Researcher: The target is a DUF6966 domain-containing protein from Arthrobacter, possibly just one domain of it: MTSRMAQRAADLAMLLGRYGYESEERYFKSVRASLARAEGDPDALKDVSRSILSAYRGMGSLNDLVIMADGQVDMSANDELTLLLRQLRTTAIELATGGPLR

The starting design is a 93-residue minibinder: MEYPESYRELLRRARDSPGLEEVIEELEELAEEFGEISEDAAQVVRAIARAIRDGDVDSFEYAIELLFNFFDDGEYAEKIAKLVQILEEFRNQ

Computed backbone of the complex, before any changes:
């Protein structure tokens, strides 16, 4: 679960960096680093996961993010973004709410 | 939509509470109803049930806050009301 979660953060950073979303790219690189530091530490993983979830709510949140290329919505990039963000959120919910250690 | 401090005491005694298994079953059934709208919402409701079973106050408080903050659209209102009713009935046993 933790290595899969870190990979999804890495994939998000790569996708967002490819389309010029540098601020969001840096955020997901920091998420990957935080997950790596928390490896093997359930309380640290819970704390990192709760921090991740806080980024999904509020104005300008990850739920509001839309990838634009040349003034147009890039449908394929946004399908990938939506999938990766959903997968990351699902795992973060599990860890943040005291799910089984793995 | 704050939960009172008395839920902390309730969860500390949850293993000895009459109706524990019934409240868990009701919450698992309600989680399926939430899943008709969002599987993540269902996951959070299941986490609430798990926290009650385990007497895990920290996880319970977080999961409740998460549900009310992430899944607060009107489409969840009826199911949220059912959840509150289930918890209040358990507390009043």
């Amino acid at each position: 679960m933790t290595s899969r979660m870190a990979q999804r953060a890495a994939d998000l950073a790569m996708l967002l960096g490819r389309y010029g979303y540098e601020s969001e790219e840096r955020y997901f690189k920091s998420v990957r680093a935080s997950l790596a530091r928390a490896e093997g530490d359930p309380d640290a993983l819970k704390d990192v996961s709760r921090s991740i979830l806080s980024a999904y709510r509020g104005m300008g949140s990850l739920n509001d993010l839309v990838i634009m290329a040349d003034g147009q919505v890039d449908m394929s990039a946004n399908d990938e973004l939506t999938l990766l963000l959903r997968q990351l959120r699902t795992t973060a919910i599990e860890l943040a709410t005291g799910g089984p250690l793995r | 939509m704050e939960y009172p401090e008395s839920y902390r005491e309730l969860l500390r005694r949850a293993r000895d509470s009459p109706g524990l298994e019934e409240v868990i079953e009701e919450l698992e059934e309600l989680a399926e109803e939430f899943g008709e709208i969002s599987e993540d919402a269902a996951q959070v409701v299941r986490a609430i049930a798990r926290a009650i079973r385990d007497g895990d106050v920290d996880s319970f408080e977080y999961a409740i806050e998460l549900l009310f903050n992430f899944f607060d659209d009107g489409e969840y209102a009826e199911k949220i009301a059912k959840l509150v009713q289930i918890l209040e009935e358990f507390r009043n046993q």

Where do they meet?

Modeller: The binder's third and fourth helices lie against a mostly helical site. There the target offers nonpolar Leu53 and Ile93, positively charged Lys46, Arg50, Arg57 and Arg89, and a stretch including Thr90, Glu94, Ala96 and Thr97. All structures and binding effects here are computed predictions, with no experimental measurements behind them.

Researcher: Each round is compared with the current lead, initially the starting design. What does N69E do? Binder Asn69, in helix 4, hydrogen-bonds through its backbone to target Arg57.

Modeller: The mutation is computed to be neutral, so the lead stays. Glu69 lies against Arg57 and forms a salt bridge with it. That arginine is in a loop, where competition from water may leave a charge pair little net value.

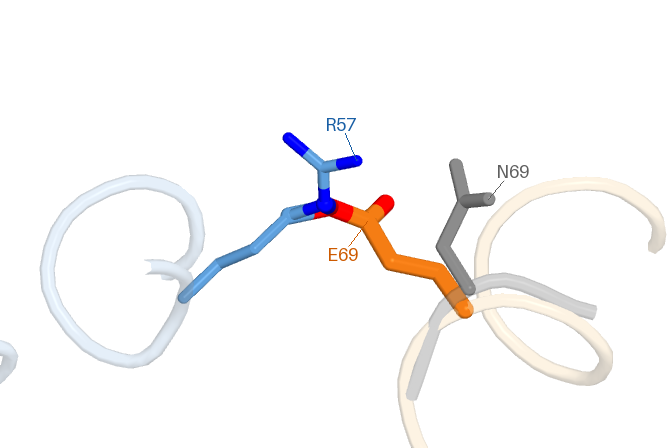
N69E beside target Arg57, with the old side chain gray, the new one orange and target residues blue. In every panel, a dashed line is a polar contact in that particular model; a bond that most other predictions lack is treated as absent in the text.

Researcher: Next door, binder Phe70 rests against target Leu53, Tyr56 and Arg57. What about F70T?

Modeller: It comes out about even and is not kept. Threonine only grazes target Arg57 and Arg89. The contacts don't explain why losing the ring costs so little.

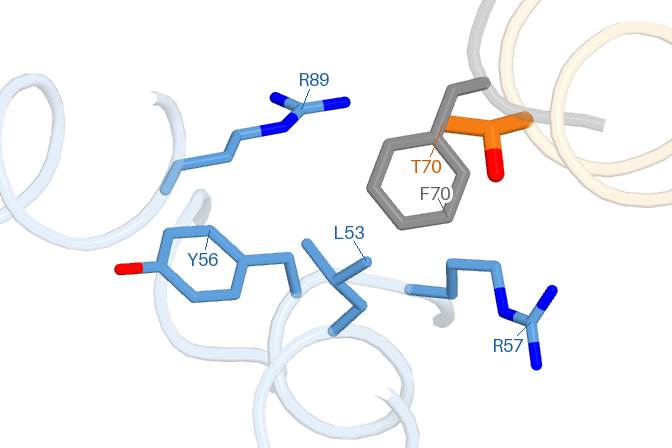
F70T with target Leu53, Tyr56, Arg57 and Arg89.

Researcher: In helix 3, binder Ala47 sits against target Thr97. How does A47M fare?

Modeller: This is computed to be strongly unfavorable and is dropped. No reliable bound arrangement emerges, so there are no new contacts to describe. Alanine probably fits a tight space that cannot take a long methionine.

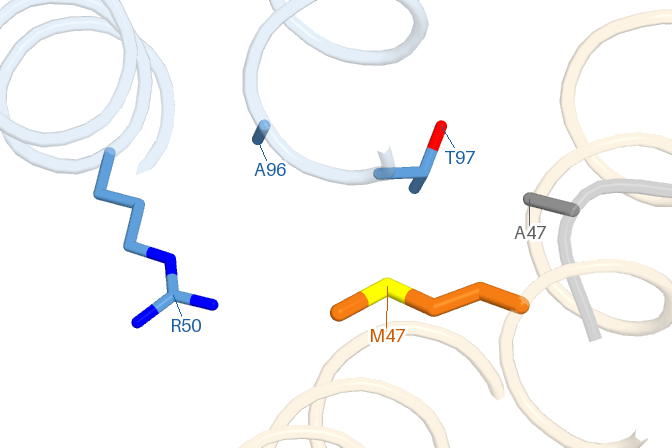
A47M with target Arg50, Ala96 and Thr97.

Researcher: Binder Ser59, in helix 4, only brushes target Arg50, Thr97 and Gly98. What happens with S59N?

Modeller: It is computed to be favorable, and this design becomes the current lead. Asn59 hydrogen-bonds to target Lys46 and Arg50 and rests on Thr97. Its longer side chain ends in an amide whose oxygen can accept hydrogen bonds, likely reaching partners that serine could not. Elsewhere, binder Asp40 settles against target Thr90, while binder Arg50 loses its salt bridge to target Glu94.

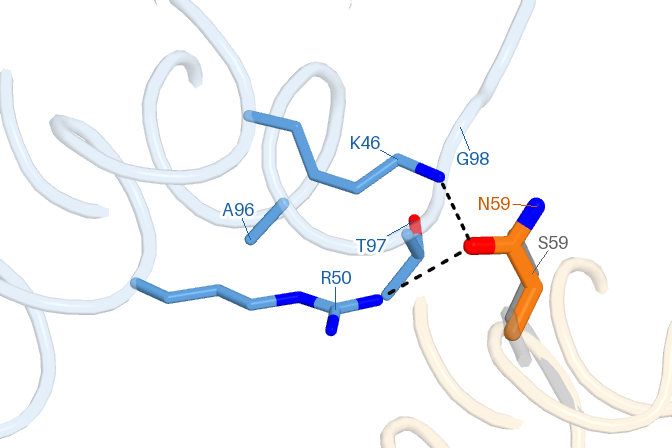
S59N with target Lys46, Arg50, Ala96, Thr97 and Gly98.

Researcher: With Asn59 in place, binder Phe70 contacts target Arg89 as well as Leu53, Tyr56 and Arg57. What does F70T do here?

Modeller: Again the computed effect is neutral, and Phe70 stays. Threonine makes only glancing contact with target Arg57 and Arg89. The repeat suggests that the ring contributes less than its broad footprint implies.

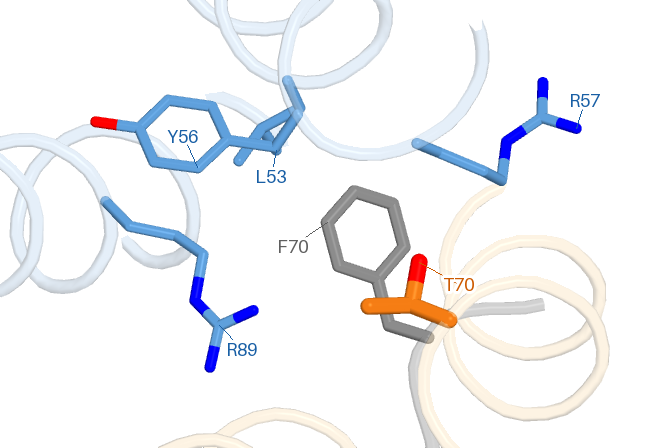
F70T in the Asn59 design, with target Leu53, Tyr56, Arg57 and Arg89.

Researcher: And D54N? Binder Asp54, in helix 3, has no consistent contact with the target.

Modeller: The prediction is essentially unchanged, as is the lead. Asn54 finds no partner either, so this charge seems to matter little to the interface.

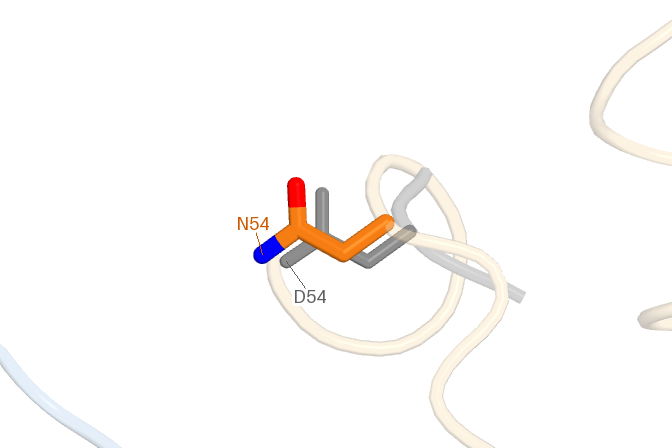
D54N, with no target residue near enough to draw.

Researcher: In the current lead, binder Asn69 lies against target Arg57. How does N69E fare in this setting?

Modeller: It is computed to be neutral once more and is left out. Glu69 keeps that contact and adds the salt bridge. In both backgrounds, then, a plausible charge pair brings no clear predicted gain.

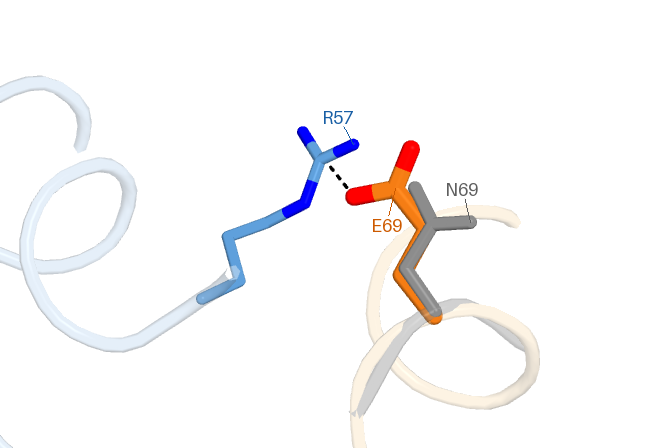
N69E in the Asn59 design, with target Arg57.

Researcher: Binder Lys82, in helix 5, makes no lasting target contact. What about K82R?

Modeller: There is no appreciable computed difference, so lysine remains. Arginine keeps the positive charge and likewise stays clear of the target, which presumably explains the result.

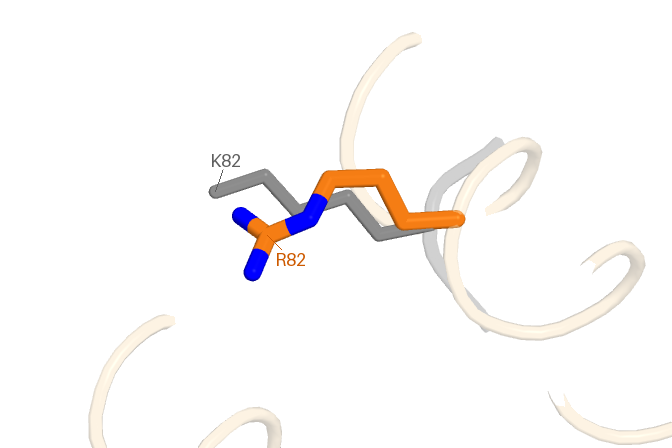
K82R, with no target residue close enough to show.

Researcher: Binder Asp58, in helix 4, forms salt bridges with target Lys46 and Arg50. What follows from D58A?

Modeller: That mutation is computed to be unfavorable, and Asp58 is retained. Alanine has no steady contact with the target, and binder Gln43 also loses its hold on target Thr90, Ile93 and Glu94. The carboxylate probably anchors the binder at this positive patch, so removing it may shift the neighboring helix too.

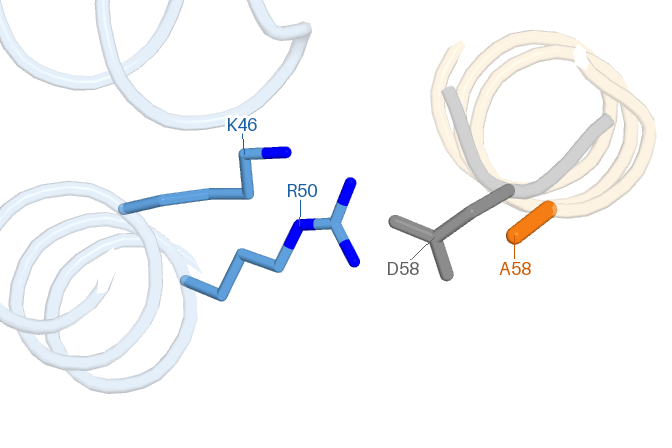
D58A with target Lys46 and Arg50.

Researcher: In the loop after helix 4, binder Phe71 leans on target Arg89. How does F71W compare?

Modeller: It is computed to be about level with the current lead, which stands. Trp71 only skims target Arg89 and Ile93. The larger ring seems to be accommodated without finding a useful new surface.

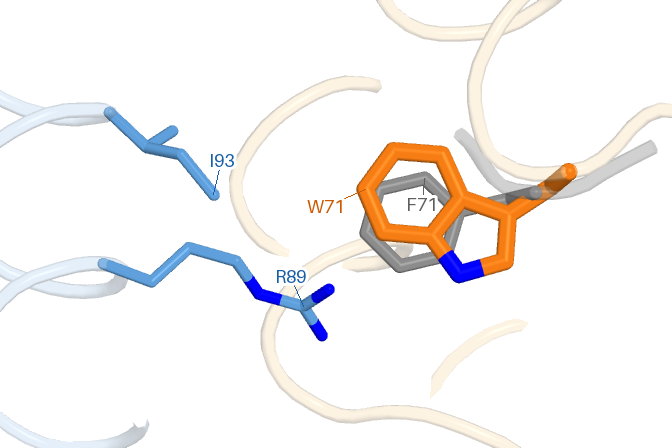
F71W with target Arg89 and Ile93.

Researcher: Binder Leu66, in helix 4, nestles against target Leu53 and Ile93. What does L66I do?

Modeller: The swap is computed to be unfavorable and is discarded. Ile66 hardly reaches Leu53 and no longer rests on Ile93. Binder Glu65 gains a salt bridge to target Arg57, but binder Gln43 loses its hydrogen bond to the target's Thr90 backbone, and binder Val44 comes off Ile93. Isoleucine is as large as leucine but branches nearer the backbone, so shape is the likely problem.

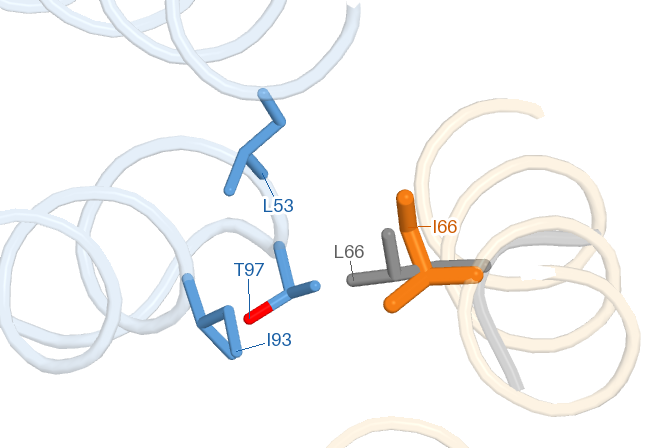
L66I with target Leu53, Ile93 and Thr97.

Researcher: Back to binder Ala47, which contacts target Thr97. What about A47H?

Modeller: Histidine is computed to be unfavorable, so alanine stays. His47 does hydrogen-bond to Thr97 and lies against it and target Leu101. Binder Arg46 also meets Leu101, and binder Arg50 hydrogen-bonds to the backbone of target Gly98 and Gly99. However, binder Gln43 loses its contacts with target Thr90, Ile93 and Glu94. As with methionine, bulk is the probable cause, here perhaps tilting helix 3 out of place.

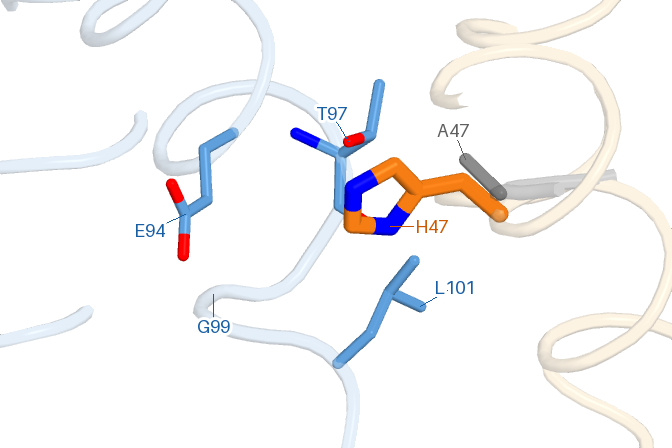
A47H with target Glu94, Thr97, Gly99 and Leu101.

Researcher: What if binder Phe71, resting on target Arg89, gains a hydroxyl through F71Y?

Modeller: The computed effect is unfavorable, and Phe71 is kept. Tyr71 hydrogen-bonds to Arg89, and binder Arg50 regains its salt bridge with target Glu94, while binder Asp40 no longer nestles against target Thr90. Since tryptophan is tolerated, size alone seems unlikely to be responsible. The hydroxyl may disturb the arrangement of Arg89 and Asp40, though the contacts don't settle this.

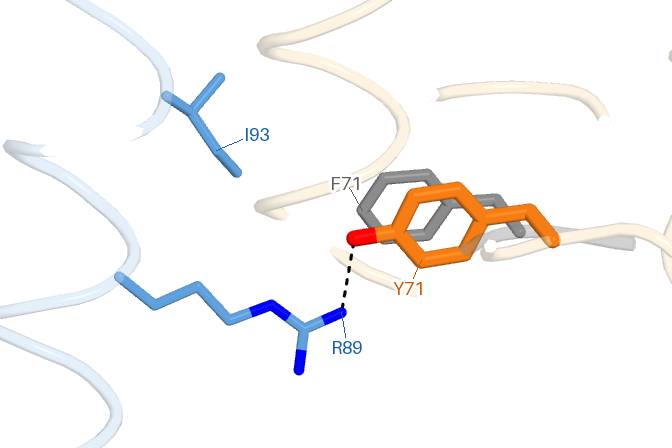
F71Y with target Arg89 and Ile93.

Researcher: Binder Tyr62, in helix 4, lies across target Arg50, Leu53, Ala96 and Thr97. How does Y62F fare?

Modeller: Removing the hydroxyl is computed to be unfavorable, so the lead holds. Phe62 keeps the other contacts but loses Thr97, and binder Asp40 loses its snug fit against target Thr90. Tyrosine's extra reach may help seat the ring, even with no hydrogen bond to the target evident.

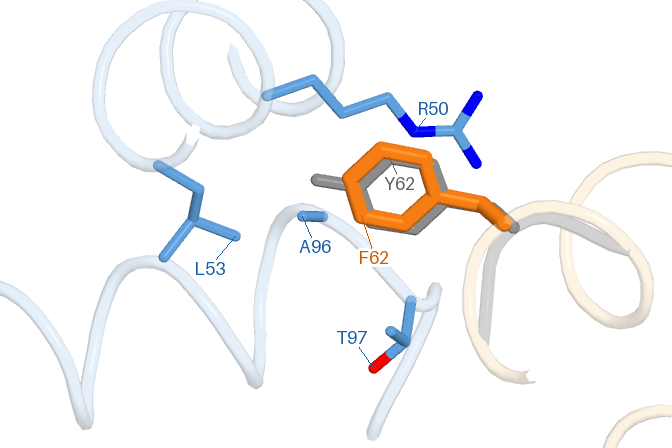
Y62F with target Arg50, Leu53, Ala96 and Thr97.

Researcher: Binder Asn59 hydrogen-bonds to target Lys46 and Arg50 and contacts Thr97. What happens with N59P?

Modeller: Proline is computed to be strongly unfavorable and goes no further. It makes only faint contact with target Arg50 and Thr97, and the hydrogen bonds disappear. Serine lacks them too, so proline's rigid backbone and missing amide hydrogen may add a further cost by altering the start of helix 4.

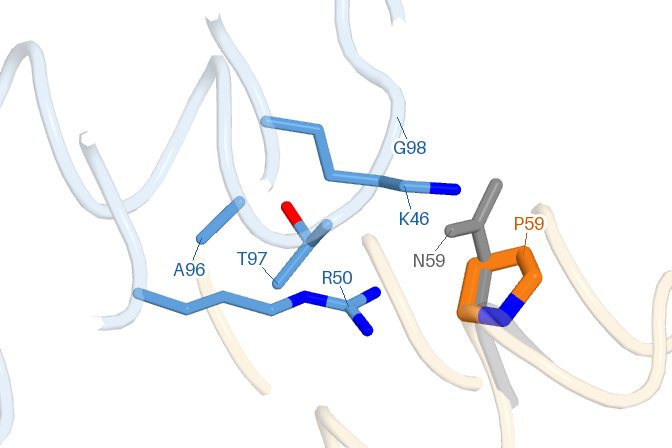
N59P with target Lys46, Arg50, Ala96, Thr97 and Gly98.

Researcher: And Y62D, replacing the binder ring that spans target Arg50, Leu53, Ala96 and Thr97?

Modeller: It is computed to be unfavorable by a wide margin, and Tyr62 remains. The prediction yields no trustworthy placement of the binder. Aspartate might seem suited to target Arg50, but it probably leaves a gap and puts a charge against nonpolar Leu53 and Ala96. Phenylalanine's milder penalty fits the idea that the ring matters.

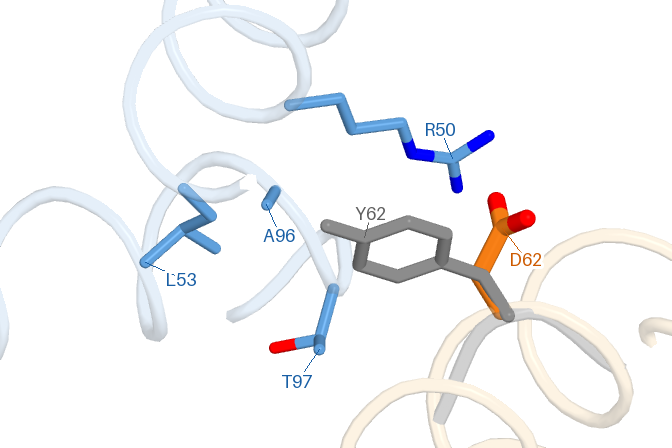
Y62D laid onto the earlier design's pose, with target Arg50, Leu53, Ala96 and Thr97.

Researcher: In helix 3, binder Gln43 hydrogen-bonds to target Glu94 and the Thr90 backbone, and touches Ile93. What does Q43I do?

Modeller: This one is computed to be favorable and joins Asn59 in the current lead. Ile43 lies against target Ile93 and Glu94 without the hydrogen bonds, and binder Val44 loses contact with Ile93. A compact nonpolar side chain may cover this surface better than a flexible glutamine, whose hydrogen bonds partly just replace those it would make with water.

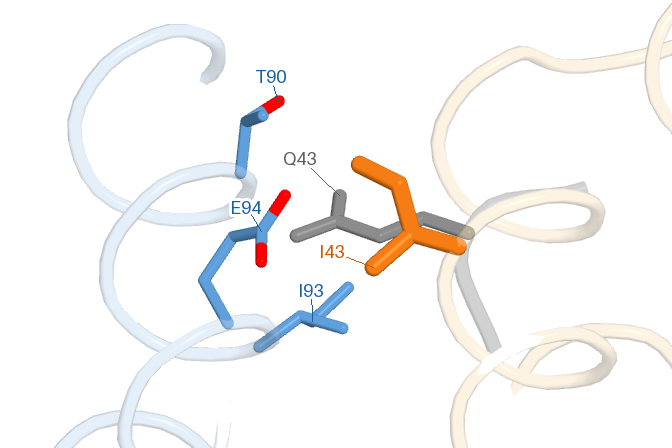
Q43I with target Thr90, Ile93 and Glu94.

Researcher: Binder Asp40, in helix 3, forms a salt bridge with target Arg89, hydrogen-bonds to Thr90, and rests on Thr90 and Ile93. What about D40T?

Modeller: Threonine is computed to be strongly unfavorable, so Asp40 stays. Thr40 retains only the Ile93 contact, and binder Ile43 slips off that same target residue. Losing the carboxylate likely frees this end of the helix from Arg89 and Thr90.

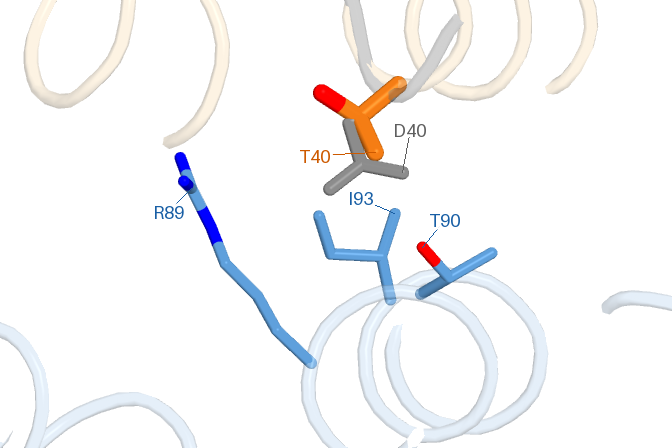
D40T with target Arg89, Thr90 and Ile93.

Researcher: Which design comes out best overall?

Modeller: The one carrying S59N+Q43I. Against the start, the pair is computed to be strongly favorable, and the interface is predicted with confidence. Its sequence is: MEYPESYRELLRRARDSPGLEEVIEELEELAEEFGEISEDAAIVVRAIARAIRDGDVDNFEYAIELLFNFFDDGEYAEKIAKLVQILEEFRNQ

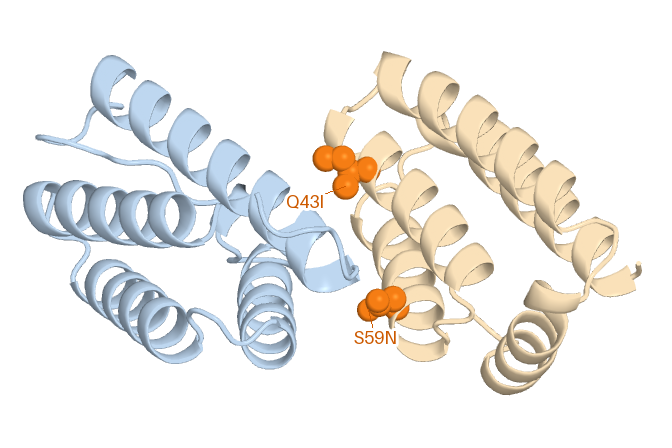
The whole final complex, with the target pale blue, the binder pale orange and the side chains that differ from the start as orange spheres.

Researcher: What does this target want from a binder?

Modeller: The predictions favor a fitted nonpolar center flanked by acidic anchors. Binder Asp40 pairs with target Arg89 and Thr90, while binder Asp58 pairs with target Lys46 and Arg50, supported by the amide of binder Asn59. Between them, the binder does best with tyrosine at 62 across target Arg50, Leu53, Ala96 and Thr97, leucine at 66 against target Leu53 and Ile93, and isoleucine at 43 over target Ile93 and Glu94. Binder position 47 should stay small where it faces target Thr97.

The mutations tried at binder positions 54, 69, 70 and 82 make little computed difference. The predictions argue against removing either acidic anchor, adding bulk at 47, or placing proline at 59, isoleucine at 66 or tyrosine at 71. At 62, they disfavor losing the hydroxyl, and far more so replacing the ring with a short acid. A new hydrogen bond or salt bridge is not enough on its own, especially when it comes at the expense of the existing fit.